# Reading a nanobody interface on a RelE/ParE toxin, edit by edit

The surface in question is mostly helical, with a strand at its edge. Greasy side chains sit there beside a scatter of acidic ones, so a binder has to satisfy both oil and charge. The target is a bacterial type II toxin-antitoxin system RelE/ParE family toxin, and the binder is a nanobody, a single antibody domain that makes contact mainly through three loops, CDR1, CDR2 and CDR3.

Every structure and binding effect described here is a computer prediction; none has been measured in a laboratory.

Target sequence: MNRRRVVFSPEAQADLLDLYEWIADAASPETAMAYIARVEQFISGFEIGAERGGRRDDVRPGLRTIGFERRLTIAFVVGEDVTILRVFYGGRNWEGALGSH

Starting binder sequence: QVQLVESGGGLVQAGGSLRLSCAASGSILRPLIWGWYRQAPGKQREVVATSTSRGSTNYADSVKGRFTISRDNDKNTVDLQMNNLKPEDTADYYCRAEGLTDSGGLADYWGQGTQVTVSS

Predicted structure:
């Protein structure tokens, strides 16, 4: 049983803020805070079960992705920590964004 | 560890103003999102106002134009200026901060609340 810290890259932090601000403007701050809380709760579970999702070493060495509520793709790597690299909305072509970094 | 402490609540007449303040104590918290919430007796807690680290603010429809959320990075505080108060603004007001810990993880903190009573 492996426990790991979950840490957010600067880009993942910006992605969460973008998501929050978009939902808060489109719907309400109540809806936005509720959604971010669910995303945070889901990601916090990676502390115990980080080796999940699909491996995408073809895009970036060590990369894993997992979907959340069919709306987000969470991109991460598992090492001593679990590092959340990005949080992409929808069916966006995230492979290009991660491959070019 | 981080604790949030609200202050500035009290009794005020309708049409009056109050300024609530929330201070983080203990470890330095770098909030991504500050929020003020309120809960009237017998009702669910609701978001009143939020401020992001990038300066975006959002308000509940019921308080737009009357309440202003602001941050003071030097004091590590977030304030809620409440003008033109109405009896329906009577509630316990709670500060919330969602932000980064020193280790880079996300953490979510709540204050203990401060009571606001608006009399007619």
């Amino acid at each position: 049983m492996n426990r790991r810290r979950v840490v957010f890259s600067p880009e993942a932090q910006a992605d969460l803020l973008d998501l929050y601000e978009w939902i808060a403007d489109a719907a309400s701050p109540e809806t936005a805070m509720a959604y971010i809380a669910r995303v945070e709760q889901f990601i916090s579970g990676f502390e115990i079960g980080a080796e999940r999702g699909g491996r995408r070493d073809d895009v970036r060495p060590g990369l894993r992705t997992i979907g959340f509520e069919r709306r987000l793709t969470i991109a991460f790597v598992v090492g001593e920590d679990v590092t959340i690299l990005r949080v992409f909305y929808g069916g966006r072509n995230w492979e290009g964004a991660l491959g070019s970094h | 560890q981080v604790q949030l402490v609200e202050s500035g609540g009290g009794l005020v007449q309708a049409g009056g103003s109050l300024r609530l303040s929330c201070a983080a104590s203990g470890s330095i918290l770098r909030p991504l999102i500050w929020g003020w919430y309120r809960q009237a007796p017998g009702k669910q807690r609701e978001v009143v106002a939020t401020s992001t680290s990038r300066g975006s603010t959002n308000y509940a429809d019921s308080v737009k134009g009357r309440f202003t959320i602001s941050r003071d990075n030097d004091k590590n505080t977030v304030d809620l200026q409440m003008n033109n108060l109405k009896p329906e603004d009577t509630a316990d007001y709670y500060c919330r901060a969602e932000g980064l810990t020193d280790s880079g993880g996300l953490a979510d903190y709540w204050g203990q609340g401060t009571q606001v009573t608006v009399s007619s």

Residues are numbered sequentially along each chain as shown, not by an antibody scheme.

On the target, helical residues L17, Y20, E21 and D25 face the binder's CDR2, with D18 close by. Helical M33, I36, A37 and E40 lie nearer CDR1 and CDR3, while strand residue F8 meets CDR3. In the starting model, binder I33 rests against target Y20 and M33, binder R54 forms salt bridges with target D18 and E21, and binder L106 covers target F8 and E40.

Each step below edits the parent, meaning the best design so far. Try to answer each question before reading on.

## Step 1: T52I

The edit is T to I at position 52, in CDR2. In the parent, T52 touches target L17, Y20 and E21, and hydrogen-bonds to E21. Isoleucine is greasier and cannot make that bond through its side chain. Would you expect T52I to loosen this binder's hold on the target?

Result: Yes, the hold is predicted to loosen, by a large margin. The model finds no dependable placement for I52, so it offers no new contacts to read. Losing a polar partner for E21 is a likely reason. The parent is unchanged.

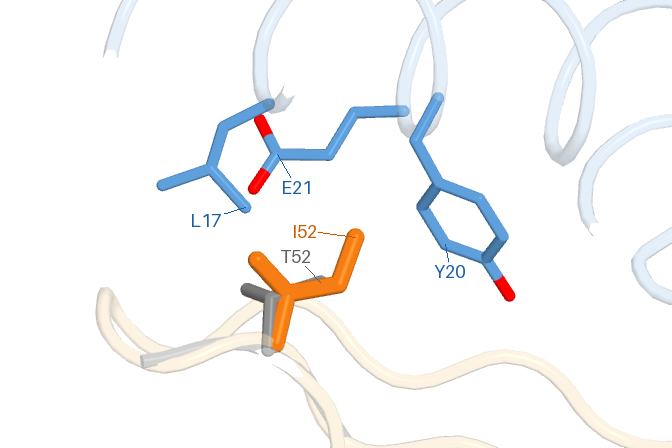
Close-up of T52I laid onto the parent's pose, with the old side chain gray, the new one orange and target residues L17, Y20 and E21 blue. Only one of the repeated predictions is pictured each time, with dashes for its possible hydrogen bonds; the discussion ignores those that don't recur across predictions.

## Step 2: S56A

The edit is S to A at position 56, also in CDR2. S56 lies against target E21 with no hydrogen bond recorded, and alanine removes its hydroxyl. Does S56A raise, lower or preserve binding to the target?

Result: Binding is predicted to be preserved. A56 still rests against E21. The hydroxyl probably contributes little here, which fits its lack of a hydrogen bond. The parent stays as it was.

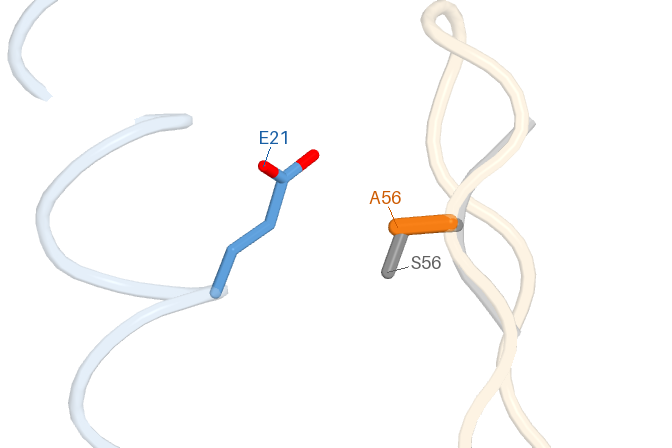
Close-up of S56A beside target residue E21.

## Step 3: S56N

The same residue changes again, now S to N at position 56. The contact at stake is still the one with target E21, and asparagine brings a larger, polar side chain. Would the S56N variant hurt the binder's grip on the target?

Result: Yes, it is predicted to weaken binding greatly. N56 has no trustworthy position in the model. The contacts do not explain why this polar residue should fare so much worse than alanine. The parent is kept.

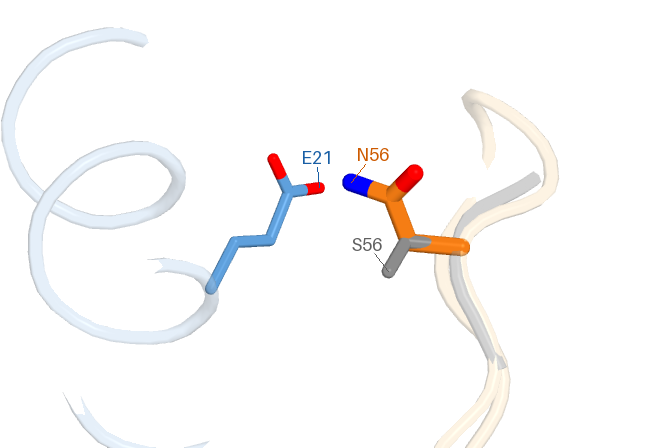
Close-up of S56N laid onto the parent's pose, with target residue E21.

## Step 4: R54F

The edit is R to F at position 54, in CDR2. R54 lies along target L17 and forms salt bridges with D18 and E21. Phenylalanine could still meet the leucine, but it carries no charge. Is this binder improved by R54F?

Result: It appears not; predicted binding worsens sharply. The model cannot place F54 reliably. The likely cost is the positive charge that answered two acidic target residues. The parent remains in place.

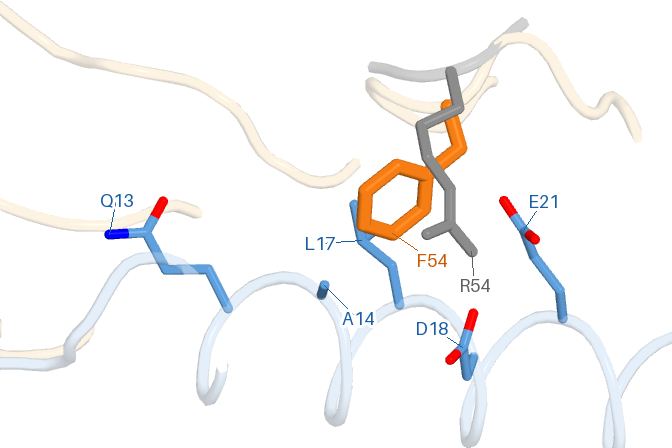
Close-up of R54F laid onto the parent's pose, with target residues Q13, A14, L17, D18 and E21.

## Step 5: S56T

Position 56 returns, this time S to T. Threonine keeps the hydroxyl of serine and adds a methyl group beside target E21. Would you expect S56T to loosen this binder's hold on the target?

Result: Yes, the hold is predicted to loosen plainly. T56 does gain a hydrogen bond to E21 and still rests against it. Elsewhere, however, the V47 backbone loses its hydrogen bond to E30, T52 loses L17 and N58 loses A24, while L106 gains L16. Those losses may outweigh the local gain. The parent does not change.

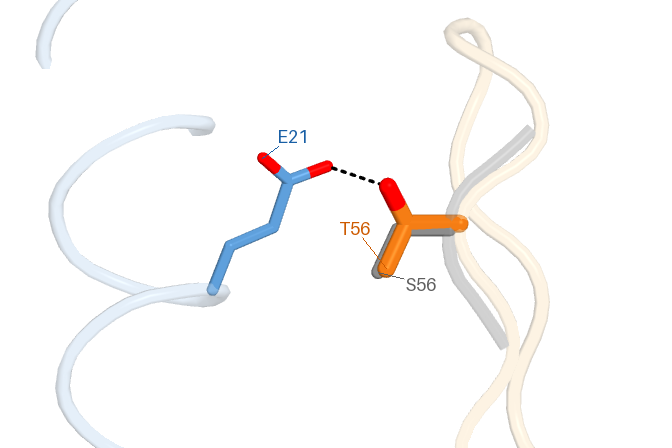
Close-up of S56T beside target residue E21.

## Step 6: R54K

The edit is R to K at position 54. The salt bridges to target D18 and E21 are again at stake, as is the contact with L17, but lysine keeps the positive charge. Does R54K raise, lower or preserve binding to the target?

Result: It is predicted to lower binding greatly. K54 has no dependable placement. Positive charge alone therefore does not seem to be enough; arginine's broader charged group may suit the paired acids better. The parent is retained.

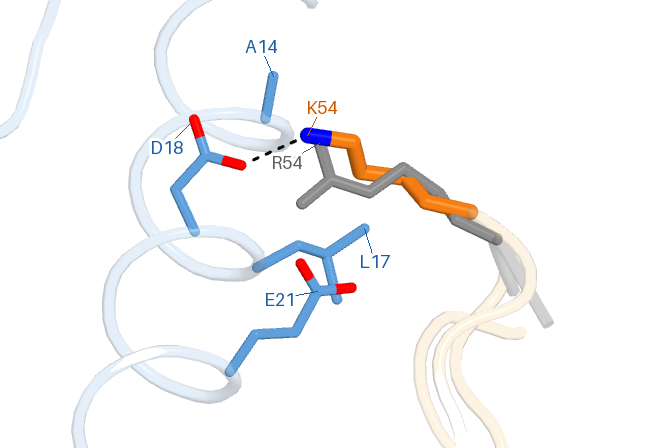
Close-up of R54K with target residues A14, L17, D18 and E21.

## Step 7: S53N

The edit is S to N at position 53, next to R54 in CDR2. S53 makes only a marginal contact with target L17. Asparagine is larger and also polar. Would the S53N variant hurt the binder's grip on the target?

Result: No, it is predicted to improve it. N53 still only grazes L17, so the recorded contacts do not account for the gain. The edit is carried forward, and the parent now has N53.

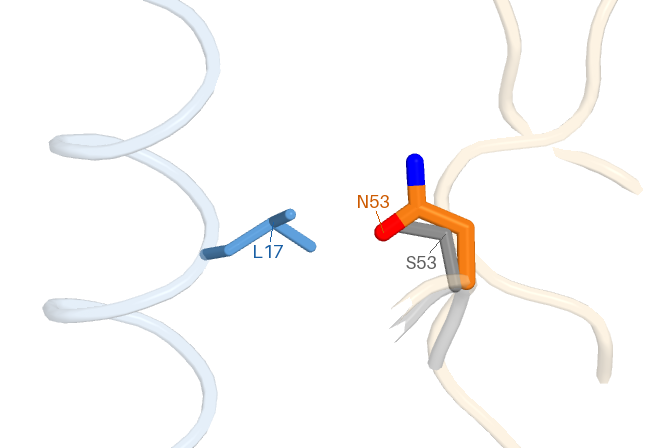
Close-up of S53N beside target residue L17.

## Step 8: S56T beside N53

S to T at position 56 is tried again, now on the parent with N53. S56 still lies against target E21. Is this binder improved by S56T?

Result: It appears not; predicted binding is about the same. T56 again hydrogen-bonds to E21, but this time no contacts are lost elsewhere. That may be why the earlier penalty is absent, and it shows that an edit's effect can depend on its background. The parent keeps S56.

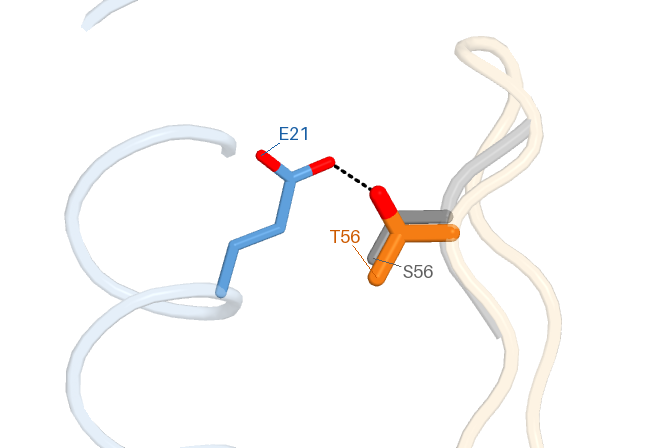
Close-up of S56T on the N53 parent, beside target residue E21.

## Step 9: N53R

The edit is N to R at position 53, where N53 lightly meets target L17. Arginine is longer and positively charged. Would you expect N53R to loosen this binder's hold on the target?

Result: Yes, the hold is predicted to loosen greatly. R53 has no reliable position. A long charged side chain may suit the greasy L17 poorly. The parent keeps N53.

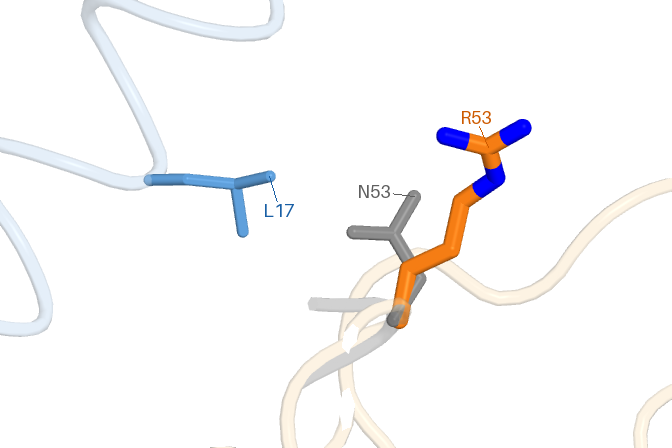
Close-up of N53R laid onto the parent's pose, with target residue L17.

## Step 10: G104F

The edit is G to F at position 104, in CDR3. G104 pairs with target F8 through a hydrogen bond between the two backbones. Phenylalanine puts a large ring where there was no side chain. Does G104F raise, lower or preserve binding to the target?

Result: It is predicted to lower binding. F104 keeps no lasting target contact, and R96 loses its contact with M33. The added bulk probably disturbs the close approach to the strand. The parent is unaltered.

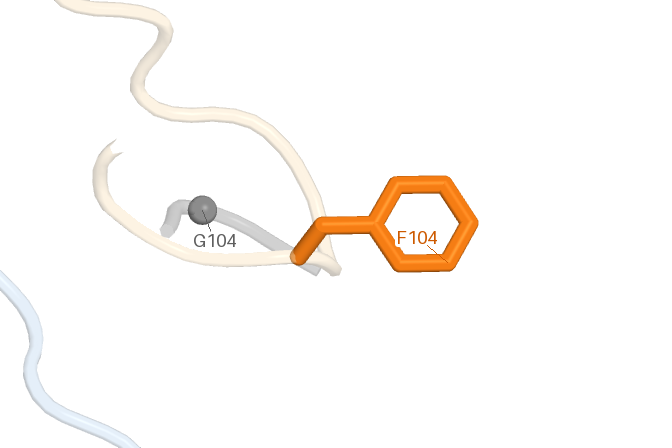
Close-up of G104F, with the old binder laid onto the new pose and no target residue near enough to be drawn.

## Step 11: R54F and D108E

Two edits arrive together: R to F at position 54 and D to E at position 108, in CDR3. R54 holds target L17, D18 and E21, while D108 has no lasting contact. Would the R54F and D108E variant hurt the binder's grip on the target?

Result: Yes, it is predicted to weaken binding greatly. Neither new residue is placed dependably. R54F also failed alone on the earlier parent, so lost charge may again matter, but the share due to D108E is unknown. The parent stands.

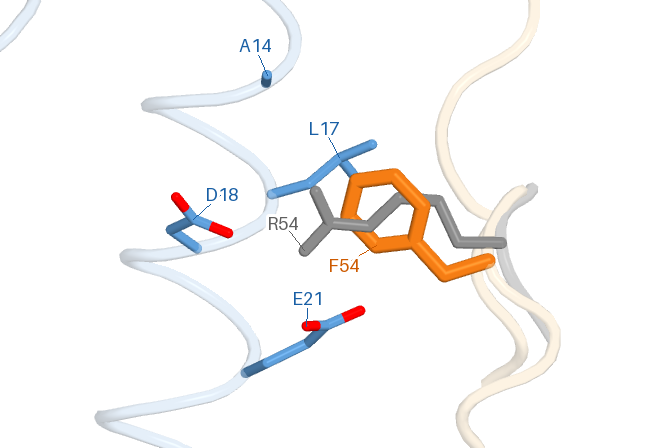
Close-up of R54F laid onto the parent's pose, with target residues A14, L17, D18 and E21.

## Step 12: Y59H

The edit is Y to H at position 59, in CDR2. Y59 sits at the fringe, only brushing target P29. Histidine has a smaller, more polar ring. Is this binder improved by Y59H?

Result: It appears not; predicted binding worsens. H59 loses even the light touch on P29. Its smaller ring may reach less well, though so slight a contact explains the result only in part. The parent keeps Y59.

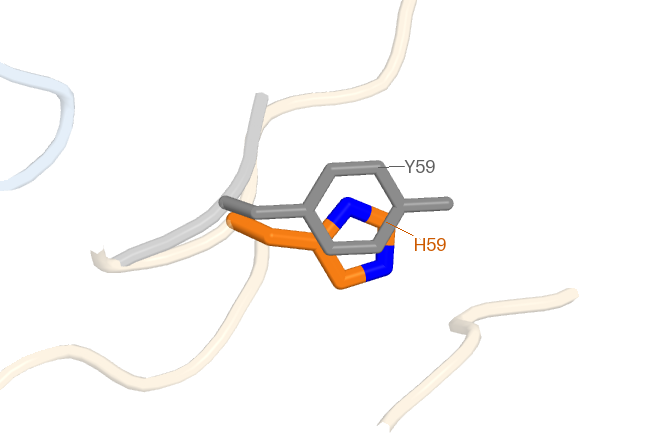
Close-up of Y59H, with no target residue near enough to be drawn.

## Step 13: S56R and A107G

Two edits come together: S to R at position 56 and A to G at position 107, in CDR3. S56 rests against target E21, and A107 is at the margin of E40. Would you expect S56R and A107G to loosen this binder's hold on the target?

Result: No, they are predicted to tighten it. R56 keeps E21 and adds a salt bridge with D25, while G107 still only skirts E40. I33 also gains I36, and L100 gains F8. A positive charge near acids is a plausible help, but the two edits are not separated. Both are carried forward into the parent.

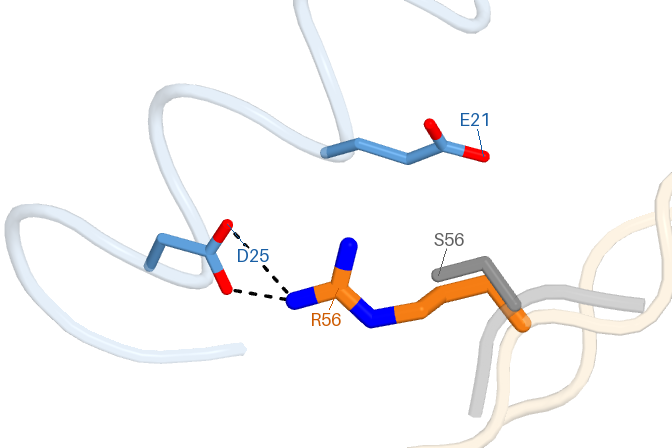
Close-up of S56R with target residues E21 and D25.

## Step 14: R56P

The edit is R to P at position 56. R56 touches target E21 and bridges to D25. Proline has no charge and a rigid ring. Does R56P raise, lower or preserve binding to the target?

Result: It is predicted to lower binding greatly. P56 cannot be placed with confidence. Uncharged alanine was tolerated here in an earlier parent, so proline's rigidity may matter as well as the lost charge. The parent keeps R56.

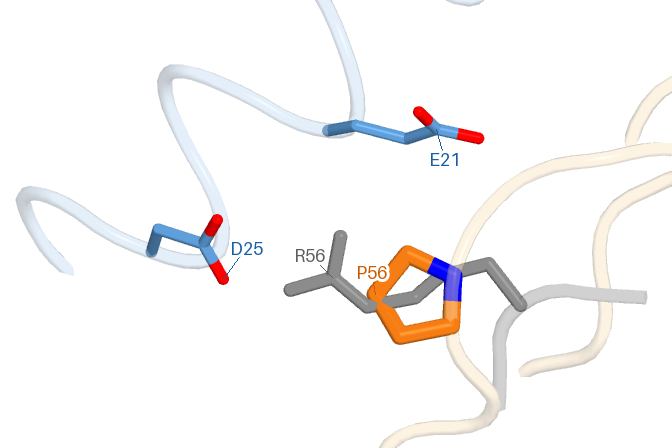
Close-up of R56P laid onto the parent's pose, with target residues E21 and D25.

## Step 15: G104V

The edit is G to V at position 104. In this parent, G104 has light contact with target V6, V7 and F8. Valine is smaller than phenylalanine but still adds a side chain. Would the G104V variant hurt the binder's grip on the target?

Result: Yes, it is predicted to weaken binding greatly. V104 holds no steady contact. I33 and E98 both lose I36, and R96 loses M33, while L32 gains L17. Even modest bulk seems unwelcome at this position. The parent keeps G104.

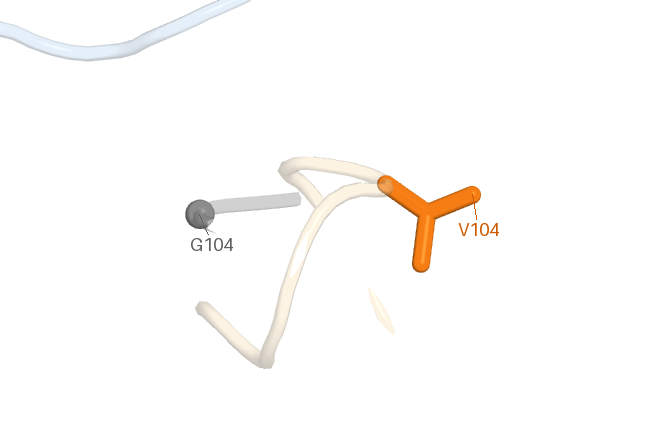
Close-up of G104V, with the old binder laid onto the new pose and no target residue near enough to be drawn.

## Step 16: L106F

The edit is L to F at position 106, in CDR3. L106 covers target F8 and E40. Phenylalanine is also greasy, but larger and aromatic. Is this binder improved by L106F?

Result: It appears not; predicted binding worsens. F106 keeps both contacts and adds L16, so the contact pattern does not explain the loss. The larger ring may simply fit less well. The parent keeps L106.

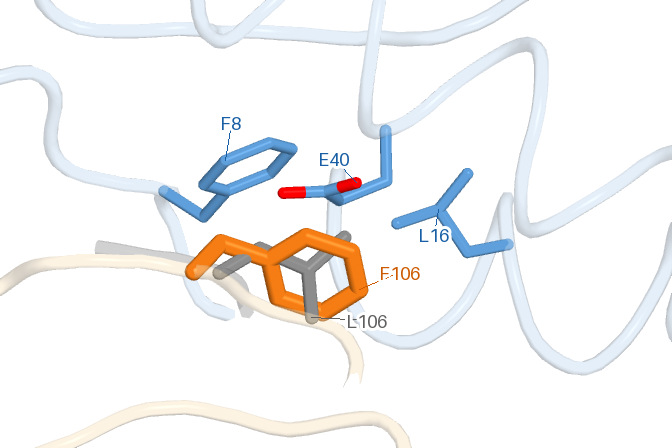
Close-up of L106F with target residues F8, L16 and E40.

## Step 17: L100Y

The edit is L to Y at position 100, in CDR3. L100 lies against target F8 and Q13. Tyrosine offers a larger aromatic ring with a hydroxyl. Would you expect L100Y to loosen this binder's hold on the target?

Result: Yes, the hold is predicted to loosen. Y100 still meets F8 and Q13, and L32 gains L17, so the contacts again leave the loss unexplained. The parent keeps L100.

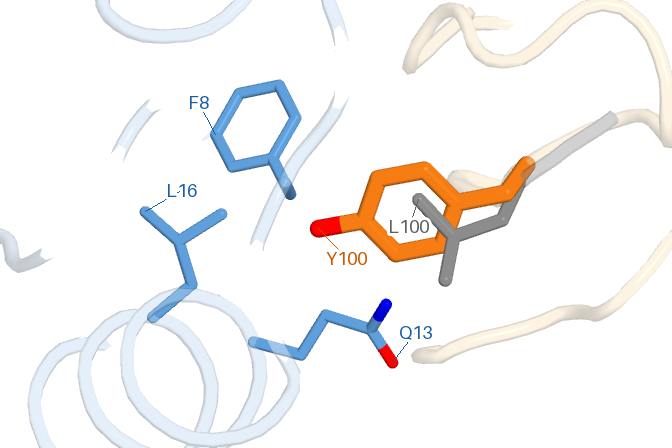
Close-up of L100Y with target residues F8, Q13 and L16.

## Step 18: I33P and R56Y

Two edits are paired: I to P at position 33, in CDR1, and R to Y at position 56. I33 fills a greasy area formed by target Y20, M33 and I36, while R56 touches E21 and bridges to D25. Do I33P and R56Y raise, lower or preserve binding to the target?

Result: They are predicted to lower binding greatly. Neither residue gets a dependable placement. Lost greasy surface and lost charge could both contribute, but the pair cannot be untangled. The parent is kept.

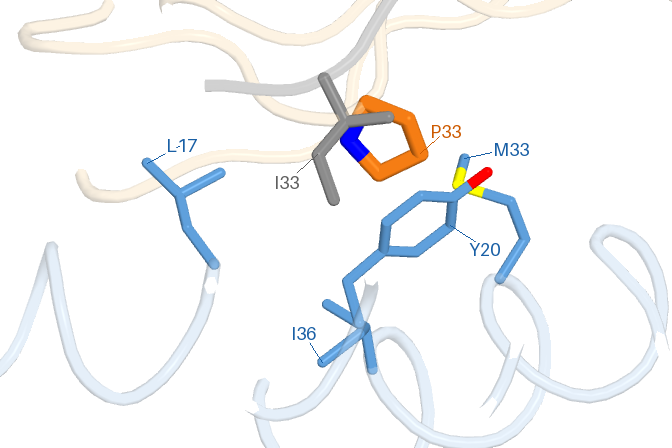
Close-up of I33P laid onto the parent's pose, with target residues L17, Y20, M33 and I36.

## Step 19: E98F

The edit is E to F at position 98, in CDR3. E98 rests against target I36, but its negative charge lies close to that of E40. Phenylalanine is greasy, aromatic and uncharged. Would the E98F variant hurt the binder's grip on the target?

Result: No, it is predicted to improve it. F98 meets M33, I36 and A37. Y37 and T50 also gain M33, and T52 regains E21. Replacing a repelled charge with a greasy ring on a greasy patch is a likely reason. The edit is carried forward.

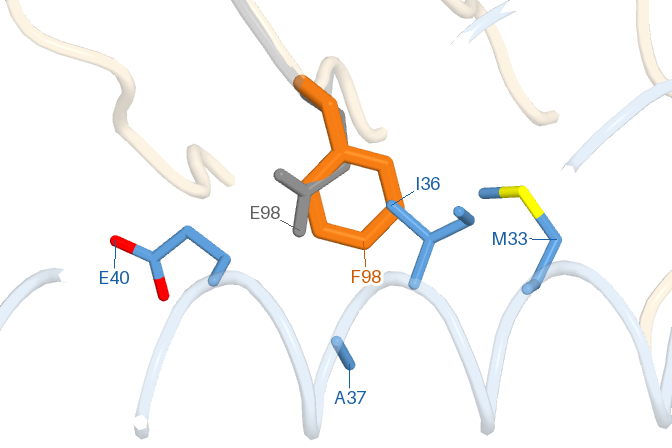
Close-up of E98F with target residues M33, I36, A37 and E40.

## The best design

The last parent is the best design overall. It carries S53N, S56R, A107G and E98F, and its predicted binding is far better than that of the start.

Final binder sequence: QVQLVESGGGLVQAGGSLRLSCAASGSILRPLIWGWYRQAPGKQREVVATSTNRGRTNYADSVKGRFTISRDNDKNTVDLQMNNLKPEDTADYYCRAFGLTDSGGLGDYWGQGTQVTVSS

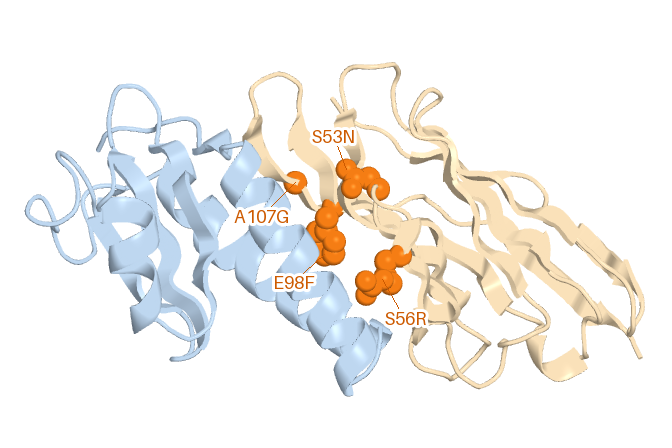
The whole final complex, with the target pale blue, the binder pale orange and the side chains that differ from the start shown as orange spheres.

## What this target wants from a binder

The predictions favor matching each part of the surface with its own chemistry. Facing target D18 and E21, they favor arginine at binder position 54: lysine keeps the charge and still fails, as does phenylalanine. Threonine at 52 should stay as a polar partner for E21, since isoleucine fares far worse.

Position 56 is more permissive, but not freely so. Alanine is neutral, threonine depends on the background, and asparagine and proline do badly. Arginine there, near E21 and D25, belongs to the best design, though its benefit was only seen together with A107G. At 53, asparagine is favored over serine for reasons the contacts do not show, and arginine is best avoided.

Over target M33, I36 and A37, the predictions favor a greasy aromatic at 98 and disfavor an acid so close to E40. Isoleucine at 33 covers part of the same patch, but its replacement was never tested alone. Near F8, leucine is favored at 100 and 106; larger aromatics keep the contacts yet score worse in the predictions. Glycine at 104 should remain, because both side chains tried there weaken predicted binding. Tyrosine at 59 is also worth keeping, despite its slight contact.

The broader lesson is that counting contacts is not enough. Charge, size and the surrounding design all shape the prediction, and some results remain unexplained.